The target was a zinicin-like metallopeptidase from Pirellulales, possibly a single domain of the full protein. The site comprised several β-strands, their neighbouring loops and the N-terminus of the chain, and the binder was a nanobody (VHH).

Target sequence: MSVSLIVTKSIDRDYNETGDSISDADWIAFIESDSALALRTEPFEATAPDGGVIRMSVPPGQSEMALNDGTRIPFLALSRGELSMRYHPDMEDVSNLVRQKVAQIAHHFNALITSDAGDEFLEW

Starting nanobody: QVQLVESGGGLVQAGDSLRLSCAASGRTSDIYVVAWFRQAPGKEREFVAAILLDWDATYYADSVRGRFTISKDNAKNTVNLRMNSLKSEDTAIYYCAASDRPGDSFSLMDSGYAYWGQGTQVTVSS

Folding the sequences together gives this model.
């Protein structure tokens, strides 16, 4: 249904074992240093059968990225020492701004880029 | 246009686990929310669980929270519903539904979803 893009410090993506992870504190510090990025604070909302609104909290570590036109899009989320977001085919273009930001982040953390549709690492 | 096909239904005993899958084909990049609904005989179709694909955020009806898990399986290009600790009350036709409305919200009502599968029967015997 959708492919995830993953930034990881673990070559085998071991769920339980590595000291090779991206920490919550380092992720937050990176977001705070980059004016295009912010942590998401707005809750997710659902329309209930009675016409009311149900709100659910945003998981910690979920970010948004501002595009040049001022729109904000879902961006990398931290979970279990790895960053992930939905993969979009537009990211295959080297001029794509989201691709460029992901590459910058991977280089900053000495991390690798992959997807959960295959085992291959991306050279971005 | 998007087509949805459910699979994995069957007859099980109370306490068993079962895994449903929803496979999507067509323009799946247009899908932002996937939800499971179910309908027992003589009852209205009710919300079970949803996942917001761009946010990987999930929500569950109270009756299934803690027993059911909705997740993506990108290797198989599916959205799955793992159902643990099944009860006779879980007997129903289970439907996969999808929304093509972009955003960070979803609906607990079937009217919020544009695409529907044909359903898969789950029967839980005591």
């Amino acid at each position: 249904m959708s492919v995830s893009l993953i930034v990881t410090k673990s070559i085998d993506r071991d769920y339980n074992e590595t000291g090779d992870s991206i920490s919550d504190a380092d992720w937050i510090a990176f977001i705070e240093s980059d004016s295009a990025l912010a942590l998401r604070t707005e809750p997710f909302e659902a329309t209930a059968p009675d016409g009311g609104v149900i709100r659910m909290s945003v998981p910690p570590g979920q970010s948004e990225m501002a595009l040049n036109d001022g729109t904000r899009i879902p961006f990398l989320a931290l979970s279990r020492g790895e960053l992930s977001m939905r993969y979009h085919p537009d990211m295959e273009d080297v001029s794509n701004l989201v691709r460029q930001k992901v590459a910058q982040i991977a280089h900053h953390f000495n991390a690798l880029i992959t997807s959960d549709a295959g085992d291959e690492f991306l050279e971005w | 246009q998007v087509q949805l096909v459910e699979s994995g239904g069957g007859l099980v005993q109370a306490g068993d686990s079962l895994r449903l899958s929803c496979a999507a084909s067509g323009r799946t990049s247009d899908i932002y929310v996937v939800a499971w609904f179910r309908q027992a005989p003589g009852k209205e179709r009710e919300f079970v669980a949803a996942i917001l694909l761009d946010w990987d955020a999930t929500y569950y009806a109270d009756s299934v929270r803690g027993r059911f898990t909705i997740s993506k399986d990108n290797a198989k290009n599916t959205v799955n519903l793992r159902m643990n600790s099944l009860k006779s009350e879980d007997t129903a036709i289970y439907y996969c539904a999808a929304s093509d409305r972009p955003g960070d919200s979803f609906s607990l009502m079937d009217s919020g979803y544009a695409y529907w599968g044909q359903g898969t029967q789950v029967t839980v015997s005591s």

Residues were numbered sequentially along each chain, without an antibody numbering scheme. All structures and binding changes were computed predictions, and none was measured.

## Round 1: Asp104→Thr

In short, the prediction for Asp104→Thr in CDR3 was far worse than for the starting design. Asp104 had rested against target Phe44 and formed a salt bridge with target Arg40, whereas the variant could not be placed reliably. The starting pose probably depended on that charge pair, which a neutral threonine could not supply. The starting design remained the current lead.

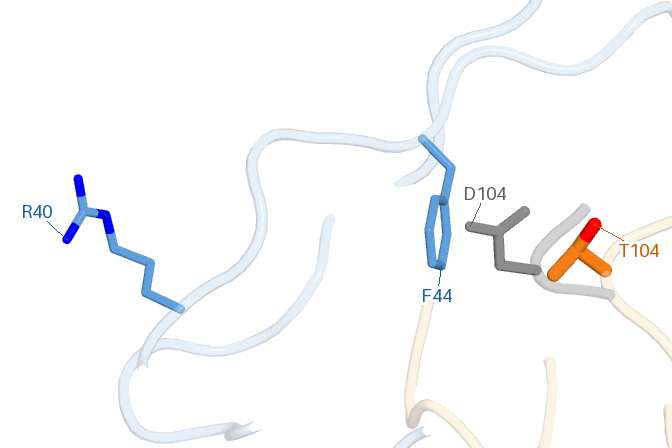
Asp104→Thr near target Arg40 and Phe44, with the old side chain in gray, the new one in orange and target residues in blue. In every panel, a dashed line is a polar contact in that particular model; the text counts only contacts that most of the models share.

## Round 2: Asp56→Asn and Phe106→Val

The binder with Asp56→Asn in CDR2 and Phe106→Val in CDR3 was a far stronger predicted hit than the current lead. Asp56 had lacked a stable partner, while Asn56 met target Pro59 and hydrogen-bonded to Gln62. Phe106 had formed backbone hydrogen bonds with target Glu45 and Thr47; Val106 kept the latter and added Ile54 to its nonpolar contacts with Ala46 and Met56.

The pose shifted, bringing binder Ser29 and Tyr32 to target Arg86. This round could not apportion the gain, and both substitutions were carried forward.

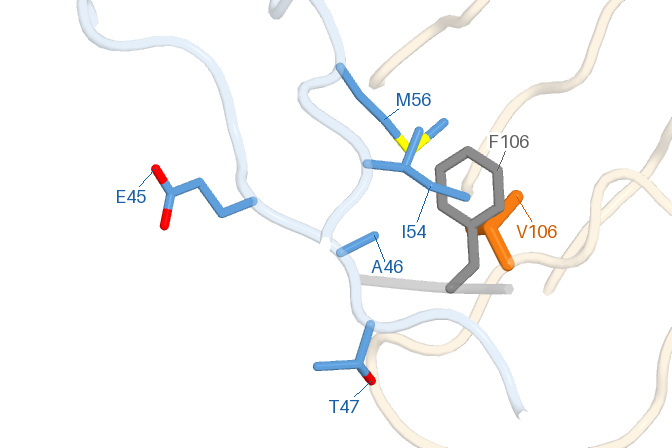
Phe106→Val beside target Glu45, Ala46, Thr47, Ile54 and Met56.

## Round 3: Thr58→Val and Asp104→Thr

With Thr58→Val in CDR2 and Asp104→Thr present, the binder's hold was expected to loosen greatly. Thr58 had shared a backbone hydrogen bond with target Ser57, but Val58 only grazed Met56. Position 104, already without its salt bridge in this pose, stayed against target Phe44 while its backbone bond moved from Thr47 to Glu45. Disturbed backbone pairing at either position may have been responsible, and the pair was discarded.

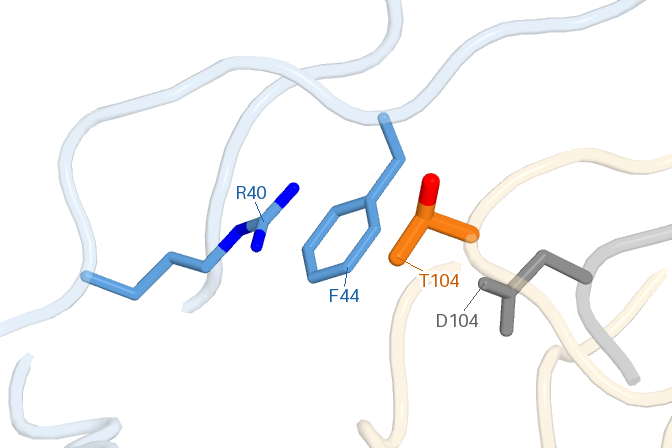
Asp104→Thr with target Arg40 and Phe44.

## Round 4: Pro102→Asp and Met109→Asp

In a word, the computed effect of Pro102→Asp with Met109→Asp was neutral. Neither CDR3 position engaged the target consistently, before or after. Binder Asp104 and Val106 lost their backbone bonds to target Thr47, so the contacts did not explain the even result. The current lead was retained.

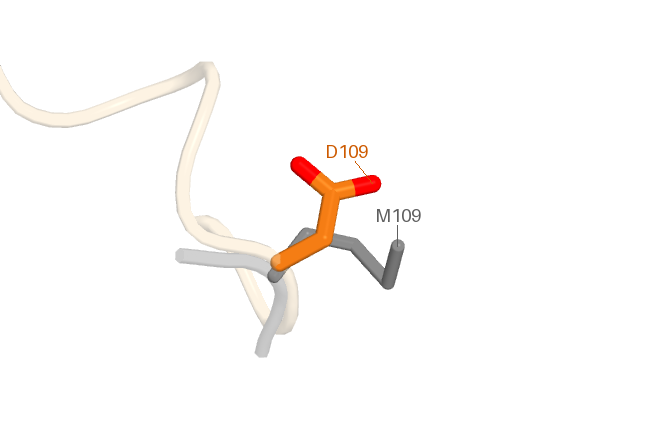
Met109→Asp, with no target residue near enough to be drawn.

## Round 5: Pro102→Asp

The binder with Pro102→Asp alone was a stronger predicted hit and became the current lead. Like the proline, Asp102 had no lasting target contact, but binder Ser105 gained a hydrogen bond to target Thr47. Removing the proline ring may have let the loop settle more favourably. Comparison with round 4 suggested that Met109→Asp had cancelled this benefit.

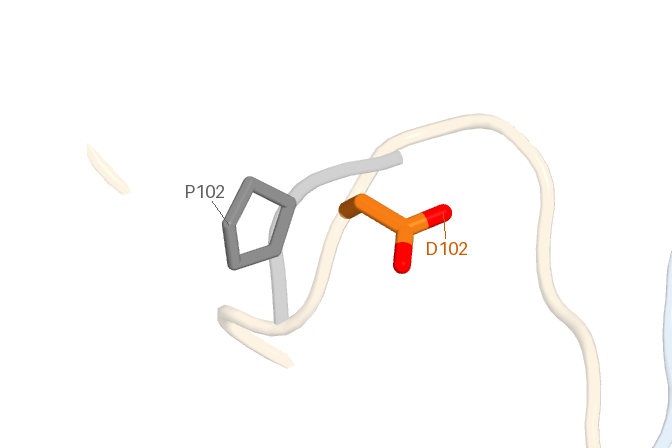
Pro102→Asp, with no target residue close enough to show.

## Round 6: Trp55→Tyr

With Trp55→Tyr in CDR2, the modelled hold on the target loosened. Trp55 had spanned target Arg40, Phe44, Glu64, Ile73 and Pro74. Tyrosine no longer reached Arg40 or Ile73, and the bond from binder Ser105 to target Thr47 disappeared. The larger indole probably covered this broad patch better than a single ring could, and tryptophan was kept.

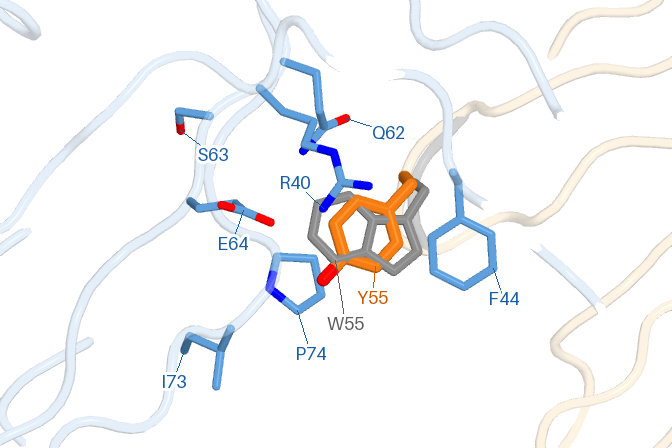
Trp55→Tyr among target residues including Arg40, Phe44, Glu64, Ile73 and Pro74.

## Round 7: Tyr32→Glu

The one-word prediction for Tyr32→Glu in CDR1 was worse. Tyr32 had lain against target Arg86, and glutamate replaced that contact with a salt bridge. Meanwhile, binder Asp104, Ser105 and Val106 lost contacts with target Phe44, Thr47 and Ala46, respectively. The charge pair apparently did not repay the loss of aromatic packing and the disturbance to CDR3. Tyrosine stayed.

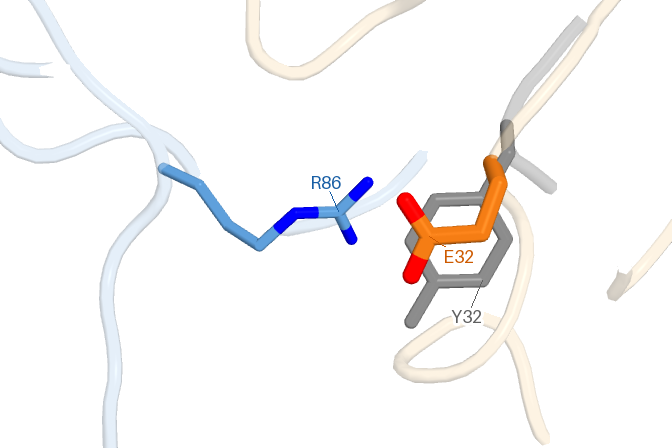
Tyr32→Glu next to target Arg86.

## Round 8: Asn56→Asp

The binder with the reversion Asn56→Asp was a far weaker predicted hit than the current lead. Aspartate still touched target Pro59 but lost the hydrogen bond to Gln62, and binder Asn74 lost its bond to target Ser84. Because the two side chains are nearly the same size, the likely cause was the missing amide donor or the added negative charge. Asn56 was retained.

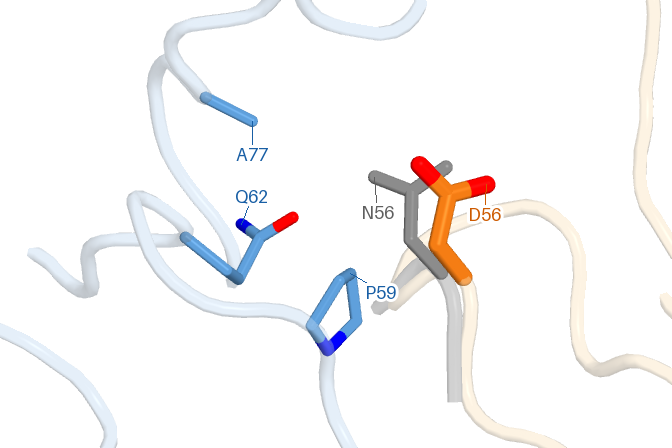
Asn56→Asp with target Pro59, Gln62 and Ala77.

## Round 9: Val33→Thr and Asp104→Thr

With Val33→Thr in CDR1 and Asp104→Thr together, the binder's hold was predicted to tighten. Position 33 had no persistent target contact in either form. Thr104 preserved both the contact with target Phe44 and the backbone bond to Thr47. Binder Ile31 gained contact with target Met1, while binder Ser105 lost its hydrogen bond.

These small changes did not clearly explain the gain, and neither substitution could be credited alone. Both entered the current lead, even though Thr104 had appeared in two much poorer variants, suggesting that its effect depended on its surroundings.

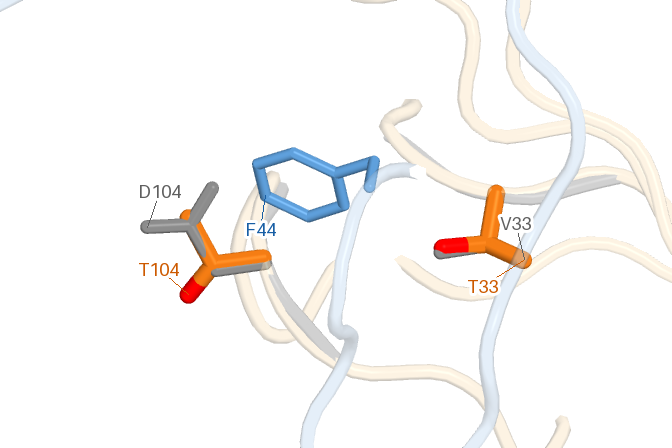
Asp104→Thr and Val33→Thr, shown with target Phe44.

## Round 10: Thr58→His and Val106→Met

Put briefly, the computed result for Thr58→His with Val106→Met was far worse. His58 kept the backbone bond to target Ser57 and also leaned against that residue. Met106 retained target Met56 but lost Ala46, Ile54 and the backbone bond to Thr47. Binder Thr104 also lost its bond to Thr47, and binder Ser107 left target Pro49. The losses pointed to a poor fit of the longer side chain at 106, although His58 could have contributed. Neither was kept.

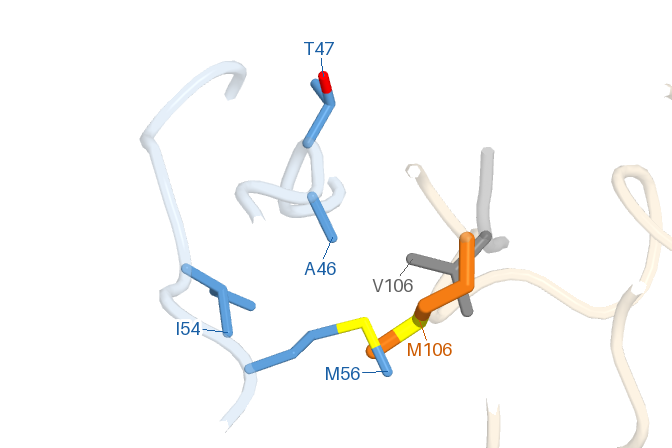
Val106→Met beside target Ala46, Thr47, Ile54 and Met56.

## Round 11: Val106→Phe

The binder with Val106→Phe was modelled as a much weaker hit than the current lead. Phenylalanine contacted target Ile54 and Met56 but not Ala46. Both CDR3 backbone bonds to target Thr47 were again lost, as was the contact with Pro49. In this pose, compact valine probably let the loop lie close enough to pair with the target strand, whereas a bulkier residue held it away. Val106 stayed.

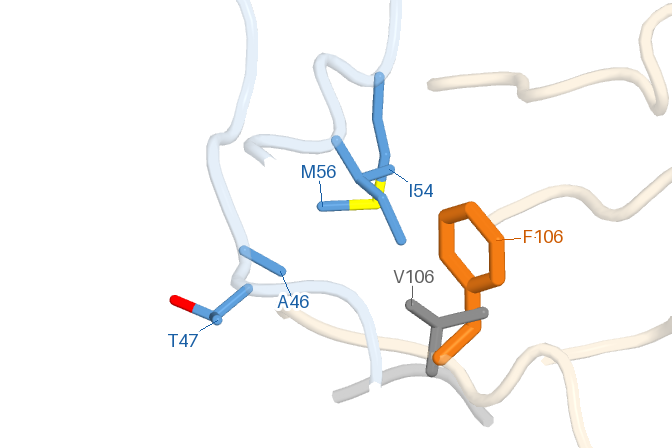
Val106→Phe with target Ala46, Thr47, Ile54 and Met56.

## Round 12: Ala57→His and Ser105→Asn

Once Ala57→His in CDR2 and Ser105→Asn in CDR3 were present, the predicted hold loosened sharply. Ala57 had sat against target Met56, whereas His57 met Phe44 and Pro59 and hydrogen-bonded to Gln62. Position 105 exchanged faint contacts with target Ala46 and Thr47 for one with Glu45.

The binder moved, gaining bonds to target Ser2 and Ser4 but losing packing against Met1 and Met56. Histidine may have been too large for the earlier pose, though its effect was not isolated. The pair was dropped.

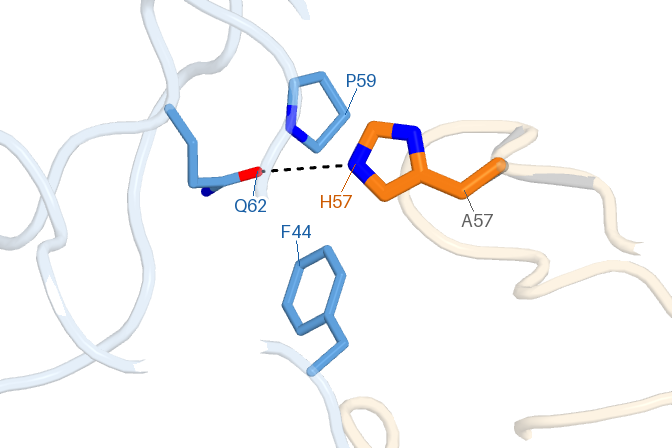
Ala57→His near target Phe44, Pro59 and Gln62, with the old binder superimposed on the new pose.

## Round 13: Trp55→Tyr and Val106→Phe

In sum, Trp55→Tyr with Val106→Phe was predicted to be far worse. Tyr55 again fell short of target Arg40 and Ile73. Phe106 kept all of valine's nonpolar partners, yet the backbone bonds from binder positions 104 and 106 to target Thr47 were absent. New contacts from binder Leu108 and Met109 to target Pro49 evidently did not compensate. The two individually unfavourable substitutions did not rescue each other and were set aside.

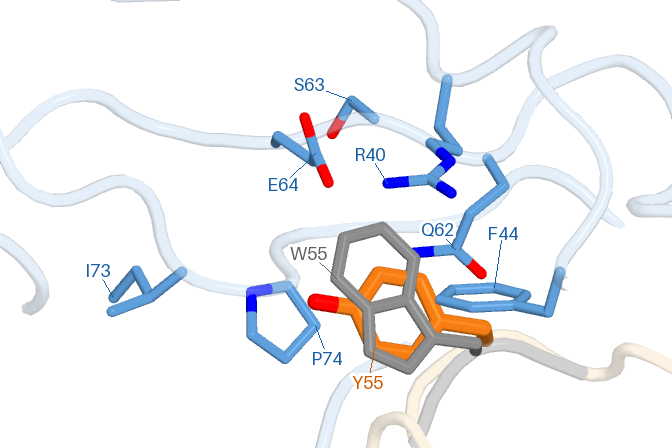
Trp55→Tyr shown with target residues including Arg40, Phe44, Glu64, Ile73 and Pro74.

## Round 14: Ala57→Leu and Tyr59→Lys

The binder with Ala57→Leu and Tyr59→Lys, both in CDR2, was a far weaker hit in the prediction. Ala57 had contacted target Met56, and Tyr59 had covered Ile54 and Met56. No dependable arrangement emerged for the variant. Crowding at 57 or a charge beside this hydrophobic patch could each have been responsible, and the current lead stood.

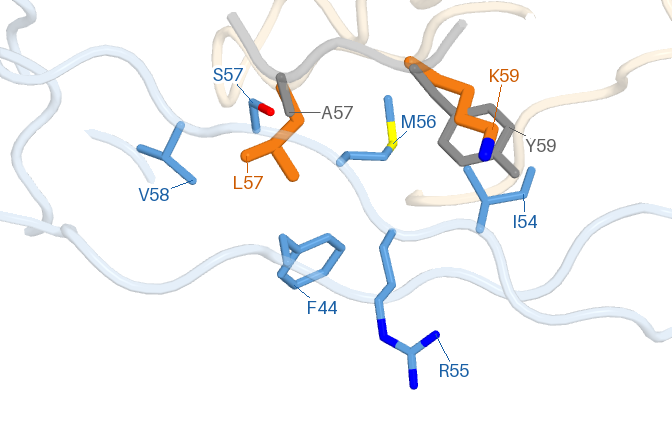
Ala57→Leu and Tyr59→Lys with target Phe44 and the stretch from Ile54 to Val58.

## Round 15: Trp55→Lys and Thr58→Met

With Trp55→Lys and Thr58→Met in place, the binder's hold was expected to weaken greatly. The variant's position was too uncertain to assign contacts. Lysine probably could not replace the broad indole surface against target Phe44 and its neighbours, and methionine may have disturbed the backbone pairing with target Ser57. Neither substitution was adopted.

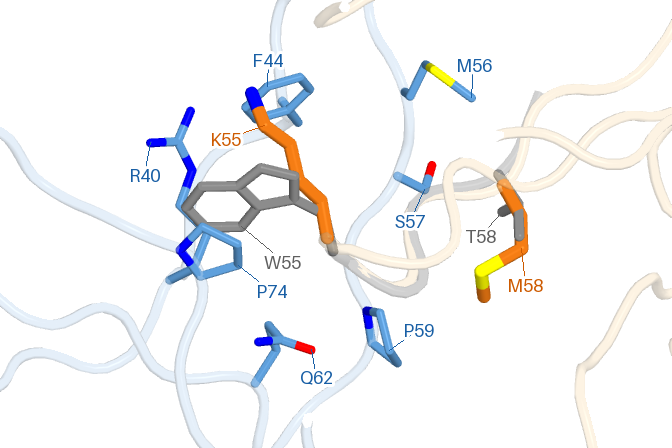
Trp55→Lys and Thr58→Met overlaid on the earlier design's pose, near target residues including Arg40, Phe44, Met56, Ser57 and Pro74.

## The final design

The best design came from round 9 and carried Val33→Thr, Asp56→Asn, Pro102→Asp, Asp104→Thr and Phe106→Val. It was predicted to bind far better than the starting nanobody, with a confidently modelled interface.

Final nanobody: QVQLVESGGGLVQAGDSLRLSCAASGRTSDIYTVAWFRQAPGKEREFVAAILLDWNATYYADSVRGRFTISKDNAKNTVNLRMNSLKSEDTAIYYCAASDRDGTSVSLMDSGYAYWGQGTQVTVSS

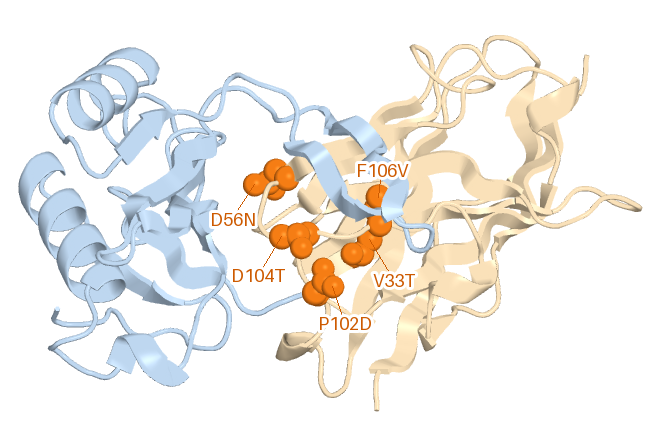
The final complex, with the target in pale blue, the binder in pale orange and side chains that differ from the start as orange spheres.

The predictions favoured an interface carried by CDR2 and CDR3. In CDR2, this meant a large aromatic at 55 over target Phe44 and its neighbours, and a neutral amide at 56 facing target Gln62. Small Ala57, backbone-paired Thr58 and aromatic Tyr59 lined the target strand from Ile54 to Ser57, although they were changed only in paired substitutions. In CDR3, compact, hydrophobic Val106 suited target Ala46, Ile54 and Met56 while allowing backbone bonds to Thr47, and aspartate was preferred to proline at 102. Target Arg86, already in a salt bridge with binder Asp54, was better served by tyrosine than by glutamate at binder position 32.

The predictions disfavoured a smaller ring at binder position 55, negative charge at 32 or 56, bulk at 106 and, less certainly, larger residues at 57 or replacement of Thr58 or Tyr59.